# Substitutions in a minibinder against a gammaproteobacterial glutaredoxin

The surface covered on this glutaredoxin from Gammaproteobacteria centred on a loop carrying a glycine, a tryptophan and a proline, with helices on either side. An 82-residue minibinder lay across it on two helices of its own. All structures and binding effects here came from computation, and none was measured.

Target sequence: MSTEETIKKQIADNRVLIYMKGTPDAPECGFSAKAVAALKSTGTDLAYVNVLQSPFIRERLPKISGWPTFPQLFVNGELIGGSDIVVDMVADGSLQPLLAQAAEA

Starting binder: SAARARLRRLQRAVVRFMLSHPPSRFRHRRDGDRLVVTSSVPFPVKDVNDDPMRVSASGRVASFRRSDPIARALRQWFEENQ

The two are predicted to dock like this:
């Protein structure tokens, strides 16, 4: 299965998925740490891919998603954004309805 | 909003194009509060006149408000690849 096919399956199979440096319990980049902290504050179940352990995914995902850096959050198959967007949307309350909808579907 | 969602899709299309080509195809500069990117071939998005992103009628010049999250990400990308 190609890297692109793997990425598409990960995004399709996981209603809330973050591509990040490190893991939610041990982030390895300040941007990834901020995004995960914001997501944890919402209580959502969160799947992840640690791109430091998947260099082919790290190289390929930005060319598919159109976001040049990590982290990248996907909800119901749609890119939400990187760290700044995730943090802002948690703070203003606009992300939580999307996360709740993903959990029920 | 629907207009904002469309604009973000256009921004990502421009970025996907950039990331799928050699970095040398693109030059970047600061112009006040904007990041300006010039391409040797047309972007797949043309004639966009919005505040977060503008793209020339020819499709060869894109500019982004520097405070926009995608512009911050692009500046980091240019630093890593220039």
């Amino acid at each position: 299965m190609s890297t692109e096919e793997t990425i598409k399956k990960q995004i399709a199979d996981n209603r809330v998925l973050i591509y990040m440096k490190g893991t939610p319990d041990a982030p390895e980049c300040g941007f990834s740490a901020k995004a995960v902290a914001a997501l944890k504050s919402t209580g959502t179940d969160l799947a992840y891919v640690n791109v430091l352990q998947s260099p082919f995914i790290r190289e390929r995902l930005p060319k598919i998603s159109g976001w040049p850096t990590f982290p990248q959050l996907f909800v119901n198959g749609e890119l939400i954004g990187g760290s700044d967007i995730v943090v802002d949307m948690v703070a203003d309350g606009s992300l939580q309805p999307l996360l709740a909808q993903a959990a029920e579907a | 909003s629907a207009a904002r969602a469309r604009l973000r899709r256009l921004q990502r299309a421009v970025v996907r194009f950039m990331l799928s080509h050699p970095p040398s195809r693109f030059r970047h500069r600061r112009d006040g509060d904007r990041l300006v990117v010039t391409s040797s071939v047309p972007f797949p998005v043309k004639d966009v006149n919005d505040d977060p992103m503008r793209v020339s009628a020819s499709g060869r010049v894109a500019s982004f408000r520097r405070s926009d999250p995608i512009a911050r990400a692009l500046r980091q990308w240019f630093e890593e690849n220039q």

The binder's first helix brought Arg12, Val15, Arg16 and Leu19 against the target's Pro62, Lys63, Gly66 and Pro68. Its second helix, from Pro69 to Trp77, met the target's Trp67, Pro68, Thr69, Asp84 and Ile85. Each mutant was made from, and compared with, the best design so far, called the parent.

## Leu19Phe and Gln76Glu

Leu19Phe with Gln76Glu appeared in the model to impair binding severely. In the parent, Leu19 packed on the target's Pro62 and Pro68, and Gln76 on its Thr69, but the mutant could not be placed with confidence. A rigid ring may have fitted poorly between the prolines, or the new charge may have been unwelcome. The pair was dropped.

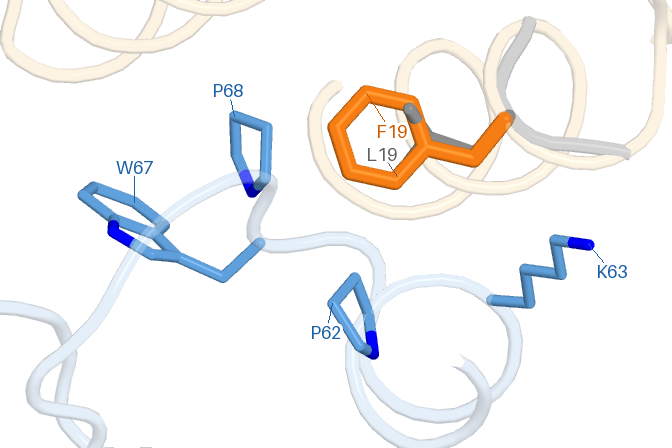
Leu19Phe overlaid on the parent's pose near target Pro62, Lys63, Trp67 and Pro68, with the old side chain gray, the new one orange and target residues blue. Each close-up shows one of several predicted models, with close polar atoms joined by dashes; the text follows the consensus of the predictions, so the two can differ.

## Ser20Gln and Arg72Trp

With Ser20Gln and Arg72Trp, predicted binding deteriorated relative to the parent. Ser20 had no steady contact to lose, whereas Arg72 had formed a salt bridge with the target's Asp84, which tryptophan cannot do. That loss was a plausible cause, though the substitutions were not separated and no reliable pose emerged. Neither was kept.

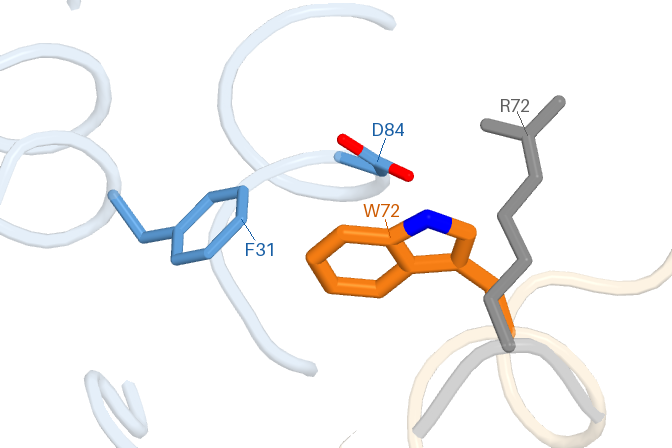
Arg72Trp with target Phe31 and Asp84.

## Arg16Gln and Leu74Phe

For Arg16Gln with Leu74Phe, computed binding was lower. Arg16 had lain against the target's Lys63 and Gly66, and Leu74 against its Pro68. Glutamine offers a shorter chain for packing and phenylalanine needs more room, so either could have disturbed the fit. The mutant's placement was uncertain, and the parent stayed.

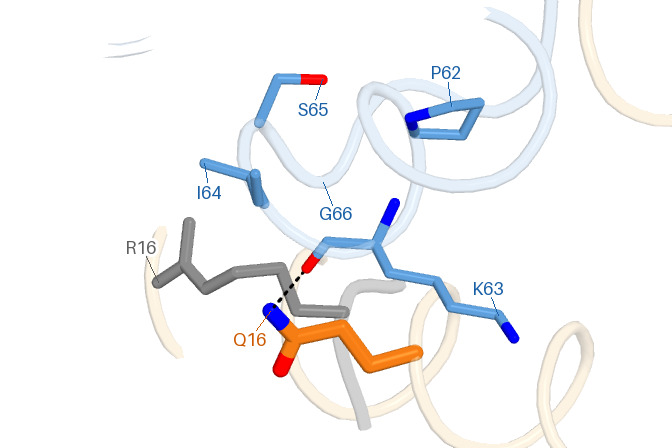
Arg16Gln beside the target stretch from Pro62 to Gly66.

## Ala73Tyr and Leu74Gln

With Ala73Tyr and Leu74Gln applied, predicted binding was greatly reduced. Ala73 had sat against the target's Trp67 and Pro68, with Leu74 also on Pro68. The mutant put a large ring where a methyl group had been and made the neighbouring contact polar. Both could have contributed, but there was no trustworthy pose to check, and both were discarded.

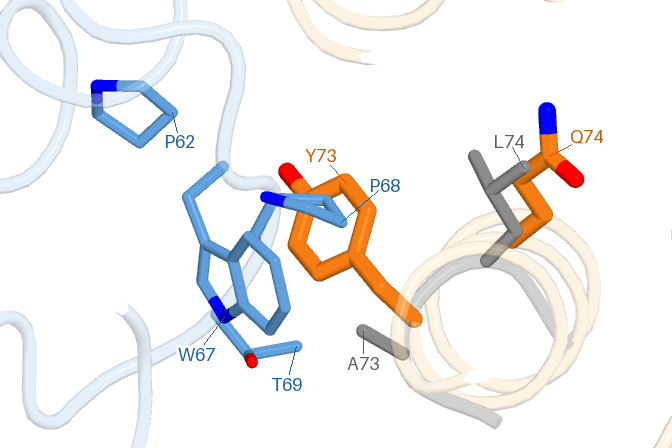
Ala73Tyr and Leu74Gln overlaid on the parent's pose, with target Pro62, Trp67, Pro68 and Thr69.

## Val15Asp

Val15Asp appeared to weaken modelled binding sharply. Val15, in the first helix, had packed on the target's Gly66 and Pro68, and with aspartate no convincing complex formed. A carboxylate pressed against that surface would probably give up water without finding a positive partner. Valine stayed.

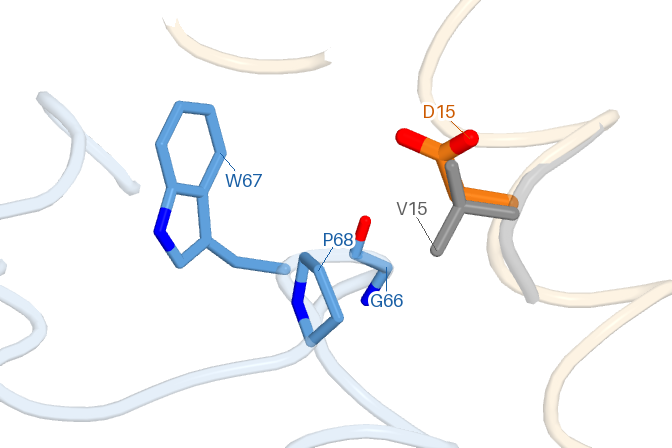
Val15Asp facing target Gly66, Trp67 and Pro68.

## Val15Gln

Val15Gln also made predicted binding much worse than the parent's. Valine's contacts with the target's Gly66 and Pro68 again gave way to an uncertain pose. Glutamine is neutral, so charge alone could not explain this position, and polarity or length probably mattered too. It was not carried forward.

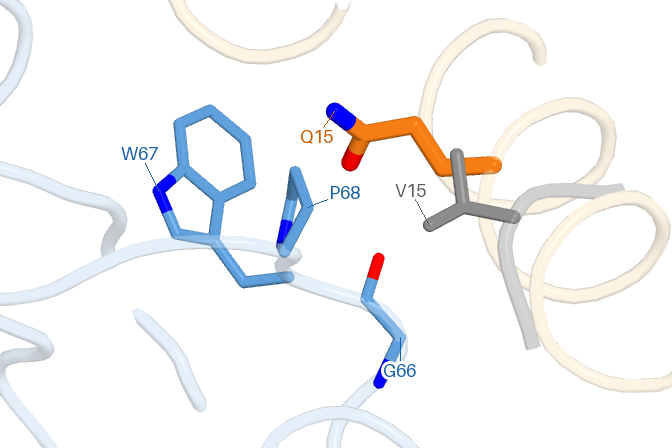
Val15Gln with target Gly66, Trp67 and Pro68.

## Ser20Arg

For Ser20Arg, predicted binding was higher. Serine at this first-helix position had made no lasting contact, while arginine packed on the target's Lys63 and hydrogen-bonded to its backbone. Arginine beside lysine may look unfavourable, but their hydrocarbon segments can touch while the guanidinium donates to a backbone carbonyl. The extra reach likely explained the gain, and this mutant became the parent.

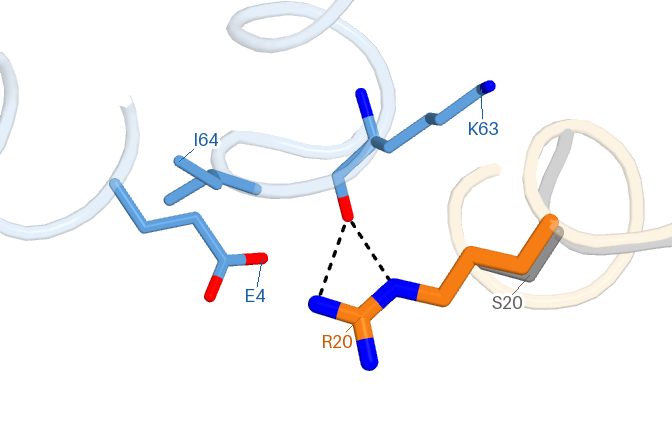
Ser20Arg with target Glu4, Lys63 and Ile64.

## Leu74Trp and Gln76Glu

With Leu74Trp and Gln76Glu, binding was expected to be much reduced. The parent's Leu74 rested on the target's Pro68 and its Gln76 on Thr69, but the mutant had no dependable binding mode. The indole may have crowded the proline. Glutamate had now featured in two poor mutants, though never alone, so its share remained unknown. Both were left behind.

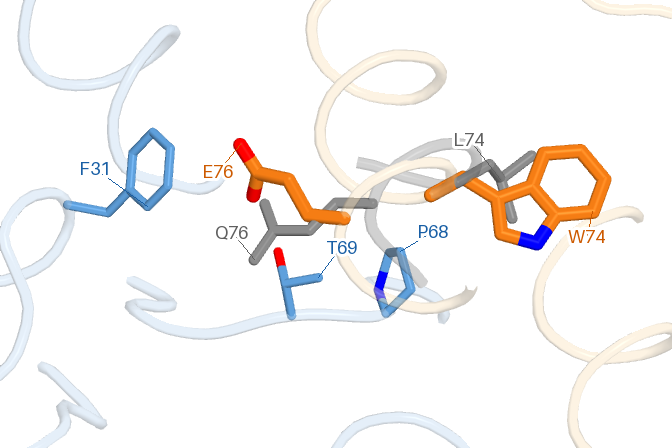
Leu74Trp and Gln76Glu near target Phe31, Pro68 and Thr69.

## Leu19Met

Leu19Met appeared to improve computed binding substantially. Methionine kept leucine's packing on the target's Pro62 and Pro68 and also reached Lys63, while the binder's Val15 gained contact with target Trp67. An unbranched, flexible, nonpolar chain probably followed this surface better and let the first helix settle against the loop. The new parent carried both Met19 and Arg20.

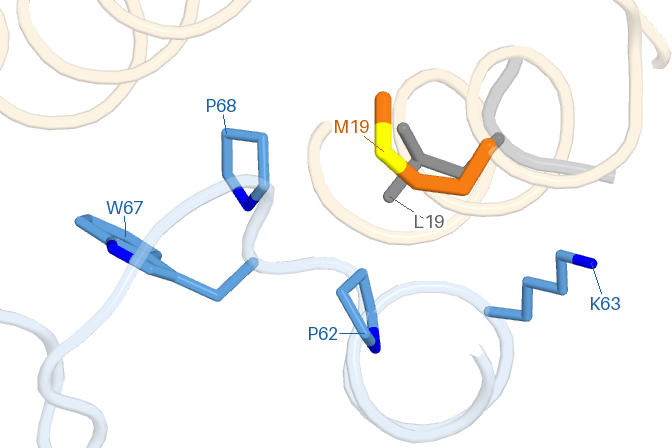
Leu19Met among target Pro62, Lys63, Trp67 and Pro68.

## Met19Arg

With Met19Arg, predicted binding deteriorated steeply. Methionine had spanned the target's Pro62, Lys63 and Pro68, whereas the arginine mutant could not be positioned reliably. Arginine is also long and flexible, but its charged tip was probably a poor match for two proline rings. Methionine was retained.

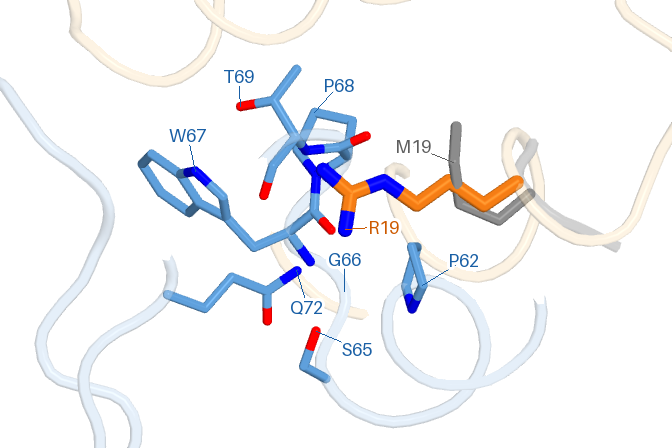
Met19Arg overlaid on the parent's pose, with target Pro62, Gln72 and the stretch from Ser65 to Thr69.

## Met19Tyr

For Met19Tyr, modelled binding was far lower. No credible pose replaced methionine's fit against the target's Pro62, Lys63 and Pro68. Aromatic rings often stack well on proline, but this result, like the earlier pair containing phenylalanine, suggested that a flat, rigid group did not fit here. The parent was unchanged.

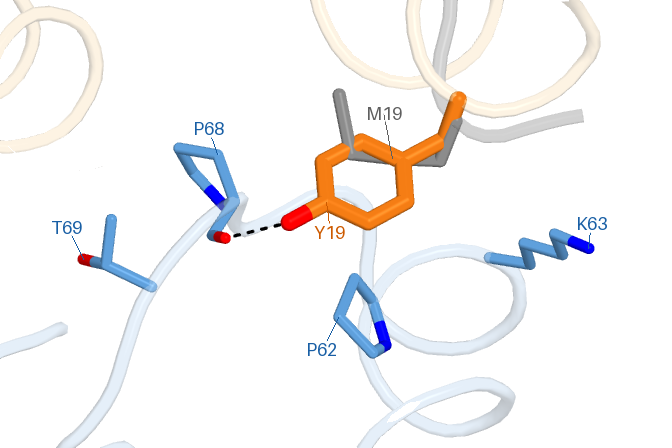
Met19Tyr beside target Pro62, Lys63, Pro68 and Thr69.

## Val15Glu

With Val15Glu applied, predicted binding was heavily reduced. Val15 by now touched the target's Gly66, Trp67 and Pro68, and glutamate left the complex poorly defined. Its extra length over aspartate brought no rescue, consistent with a close nonpolar contact that had no use for a carboxylate. It was set aside.

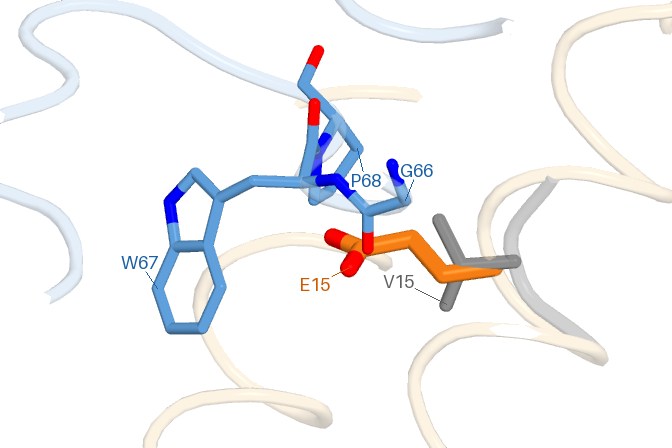
Val15Glu overlaid on the parent's pose at target Gly66, Trp67 and Pro68.

## Met19Ser and Arg72Asn

Met19Ser with Arg72Asn appeared in the model to impair binding badly. Serine is too short to reproduce methionine's packing on the target's Pro62, Lys63 and Pro68, and asparagine lacks the charge for Arg72's salt bridge to target Asp84. With both helices altered and the pose unresolved, the loss could not be assigned to either. Neither was adopted.

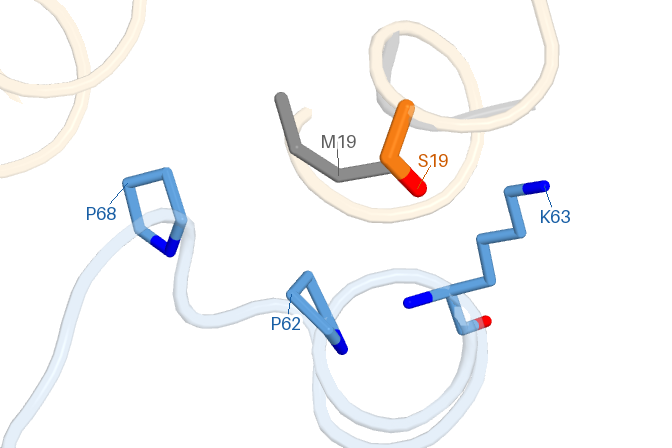
Met19Ser overlaid on the parent's pose near target Pro62, Lys63 and Pro68.

## Val15Leu

Val15Leu left predicted binding far poorer than the parent's. Leucine still touched the target's Trp67 but lost Gly66 and Pro68. Elsewhere, binder Arg12 came off target Gly66, Arg16 off Lys63 and Leu74 off Pro68, although binder Pro69 gained packing on target Asp84. One extra carbon seemed to have wedged the binder away from the loop, implying that size mattered here as well as polarity. Valine stayed.

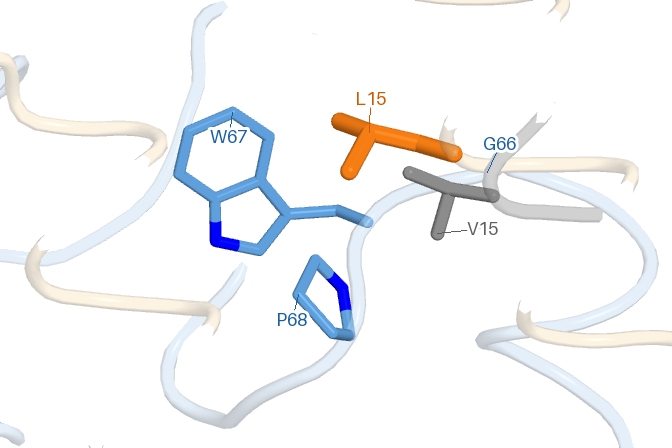
Val15Leu against target Gly66, Trp67 and Pro68.

## Arg12Ser and Ile70Leu

For Arg12Ser with Ile70Leu, computed binding was higher. Arg12 had packed on the target's Gly66, while serine only grazed Ser65 and Gly66. In the second helix, Ile70 had touched just the target's Trp67, and leucine reached Pro68 as well. Moving the branch outward may have improved that fit, but neither substitution was tested alone. Both passed into the new parent.

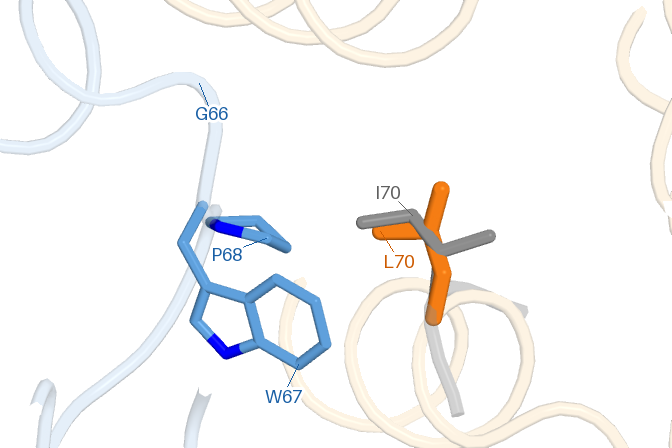
Ile70Leu beside target Gly66, Trp67 and Pro68.

## Ala73His

With Ala73His applied, binding was expected to be much weaker. Alanine had nestled against the target's Trp67 and Pro68, and the histidine mutant found no well-supported pose. There was probably too little space for a ring, which would also fit the earlier pair containing Ala73Tyr. Alanine was kept.

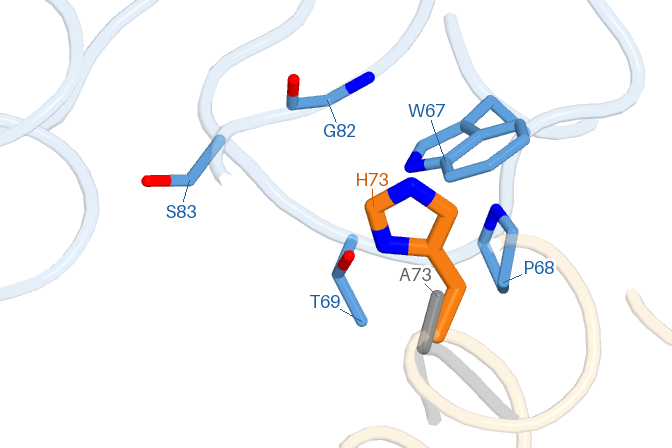
Ala73His overlaid on the parent's pose, with target Trp67, Pro68, Thr69, Gly82 and Ser83.

## Arg16Tyr and Leu70Asn

Arg16Tyr with Leu70Asn appeared to damage predicted binding severely. In this parent, Arg16 lay along the target's Lys63 and Ile64, and Leu70 covered its Trp67 and Pro68. Tyrosine is less adaptable than arginine, and asparagine put a polar amide into a nonpolar contact. Either might explain the loss of a well-defined complex, and both were dropped.

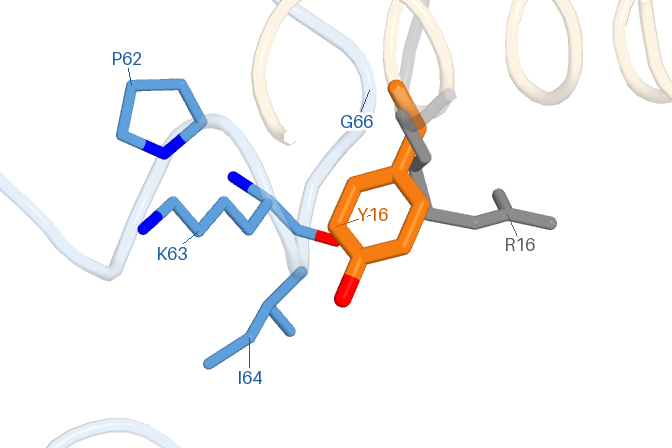
Arg16Tyr overlaid on the parent's pose, with target Pro62, Lys63, Ile64 and Gly66.

## The best design

The best design carried Arg12Ser, Leu19Met, Ser20Arg and Ile70Leu. It was predicted to bind far better than the starting binder, and its interface was modelled with confidence.

Final binder: SAARARLRRLQSAVVRFMMRHPPSRFRHRRDGDRLVVTSSVPFPVKDVNDDPMRVSASGRVASFRRSDPLARALRQWFEENQ

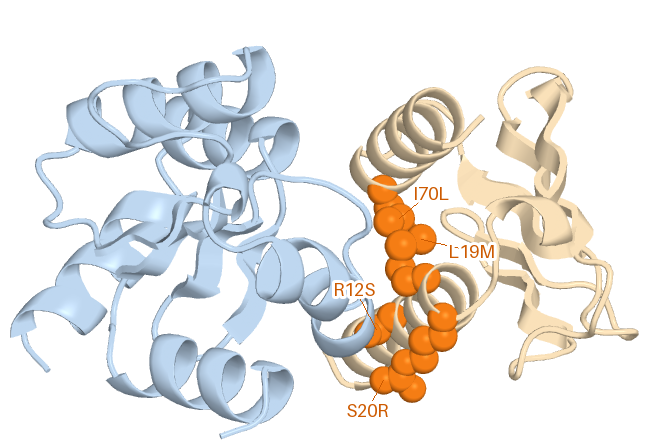
The whole final complex, with the target pale blue, the binder pale orange and the side chains that differ from the start as orange spheres.

## What this target wants from a binder

The predictions favoured close nonpolar packing around the target's Trp67 and Pro68. Binder residues Val15, Met19, Leu70, Ala73, Leu74 and Trp77 all converged on that proline, and Val15, Leu70 and Ala73 also met the tryptophan.

Shape seemed to matter as much as hydrophobicity. The models preferred compact valine at binder position 15, flexible methionine at 19 and tiny alanine at 73. Leucine suited positions 70 and 74, although the evidence there came only from paired substitutions.

Around that core, the predictions favoured a long hydrogen-bond donor at binder position 20, where arginine reached the backbone of target Lys63. The best design also kept Arg16 along target Lys63 and Ile64, Pro69 on target Ile85, and Gln76 on target Phe31 and Thr69. Salt bridges joined binder Arg72 to target Asp84 and binder Glu80 to target Lys21. None of these last five binder positions was varied alone, so their individual importance remained uncertain.

The predictions argued most clearly against polar, acidic or larger side chains at binder position 15, arginine or an aromatic ring at 19, and a ring at 73.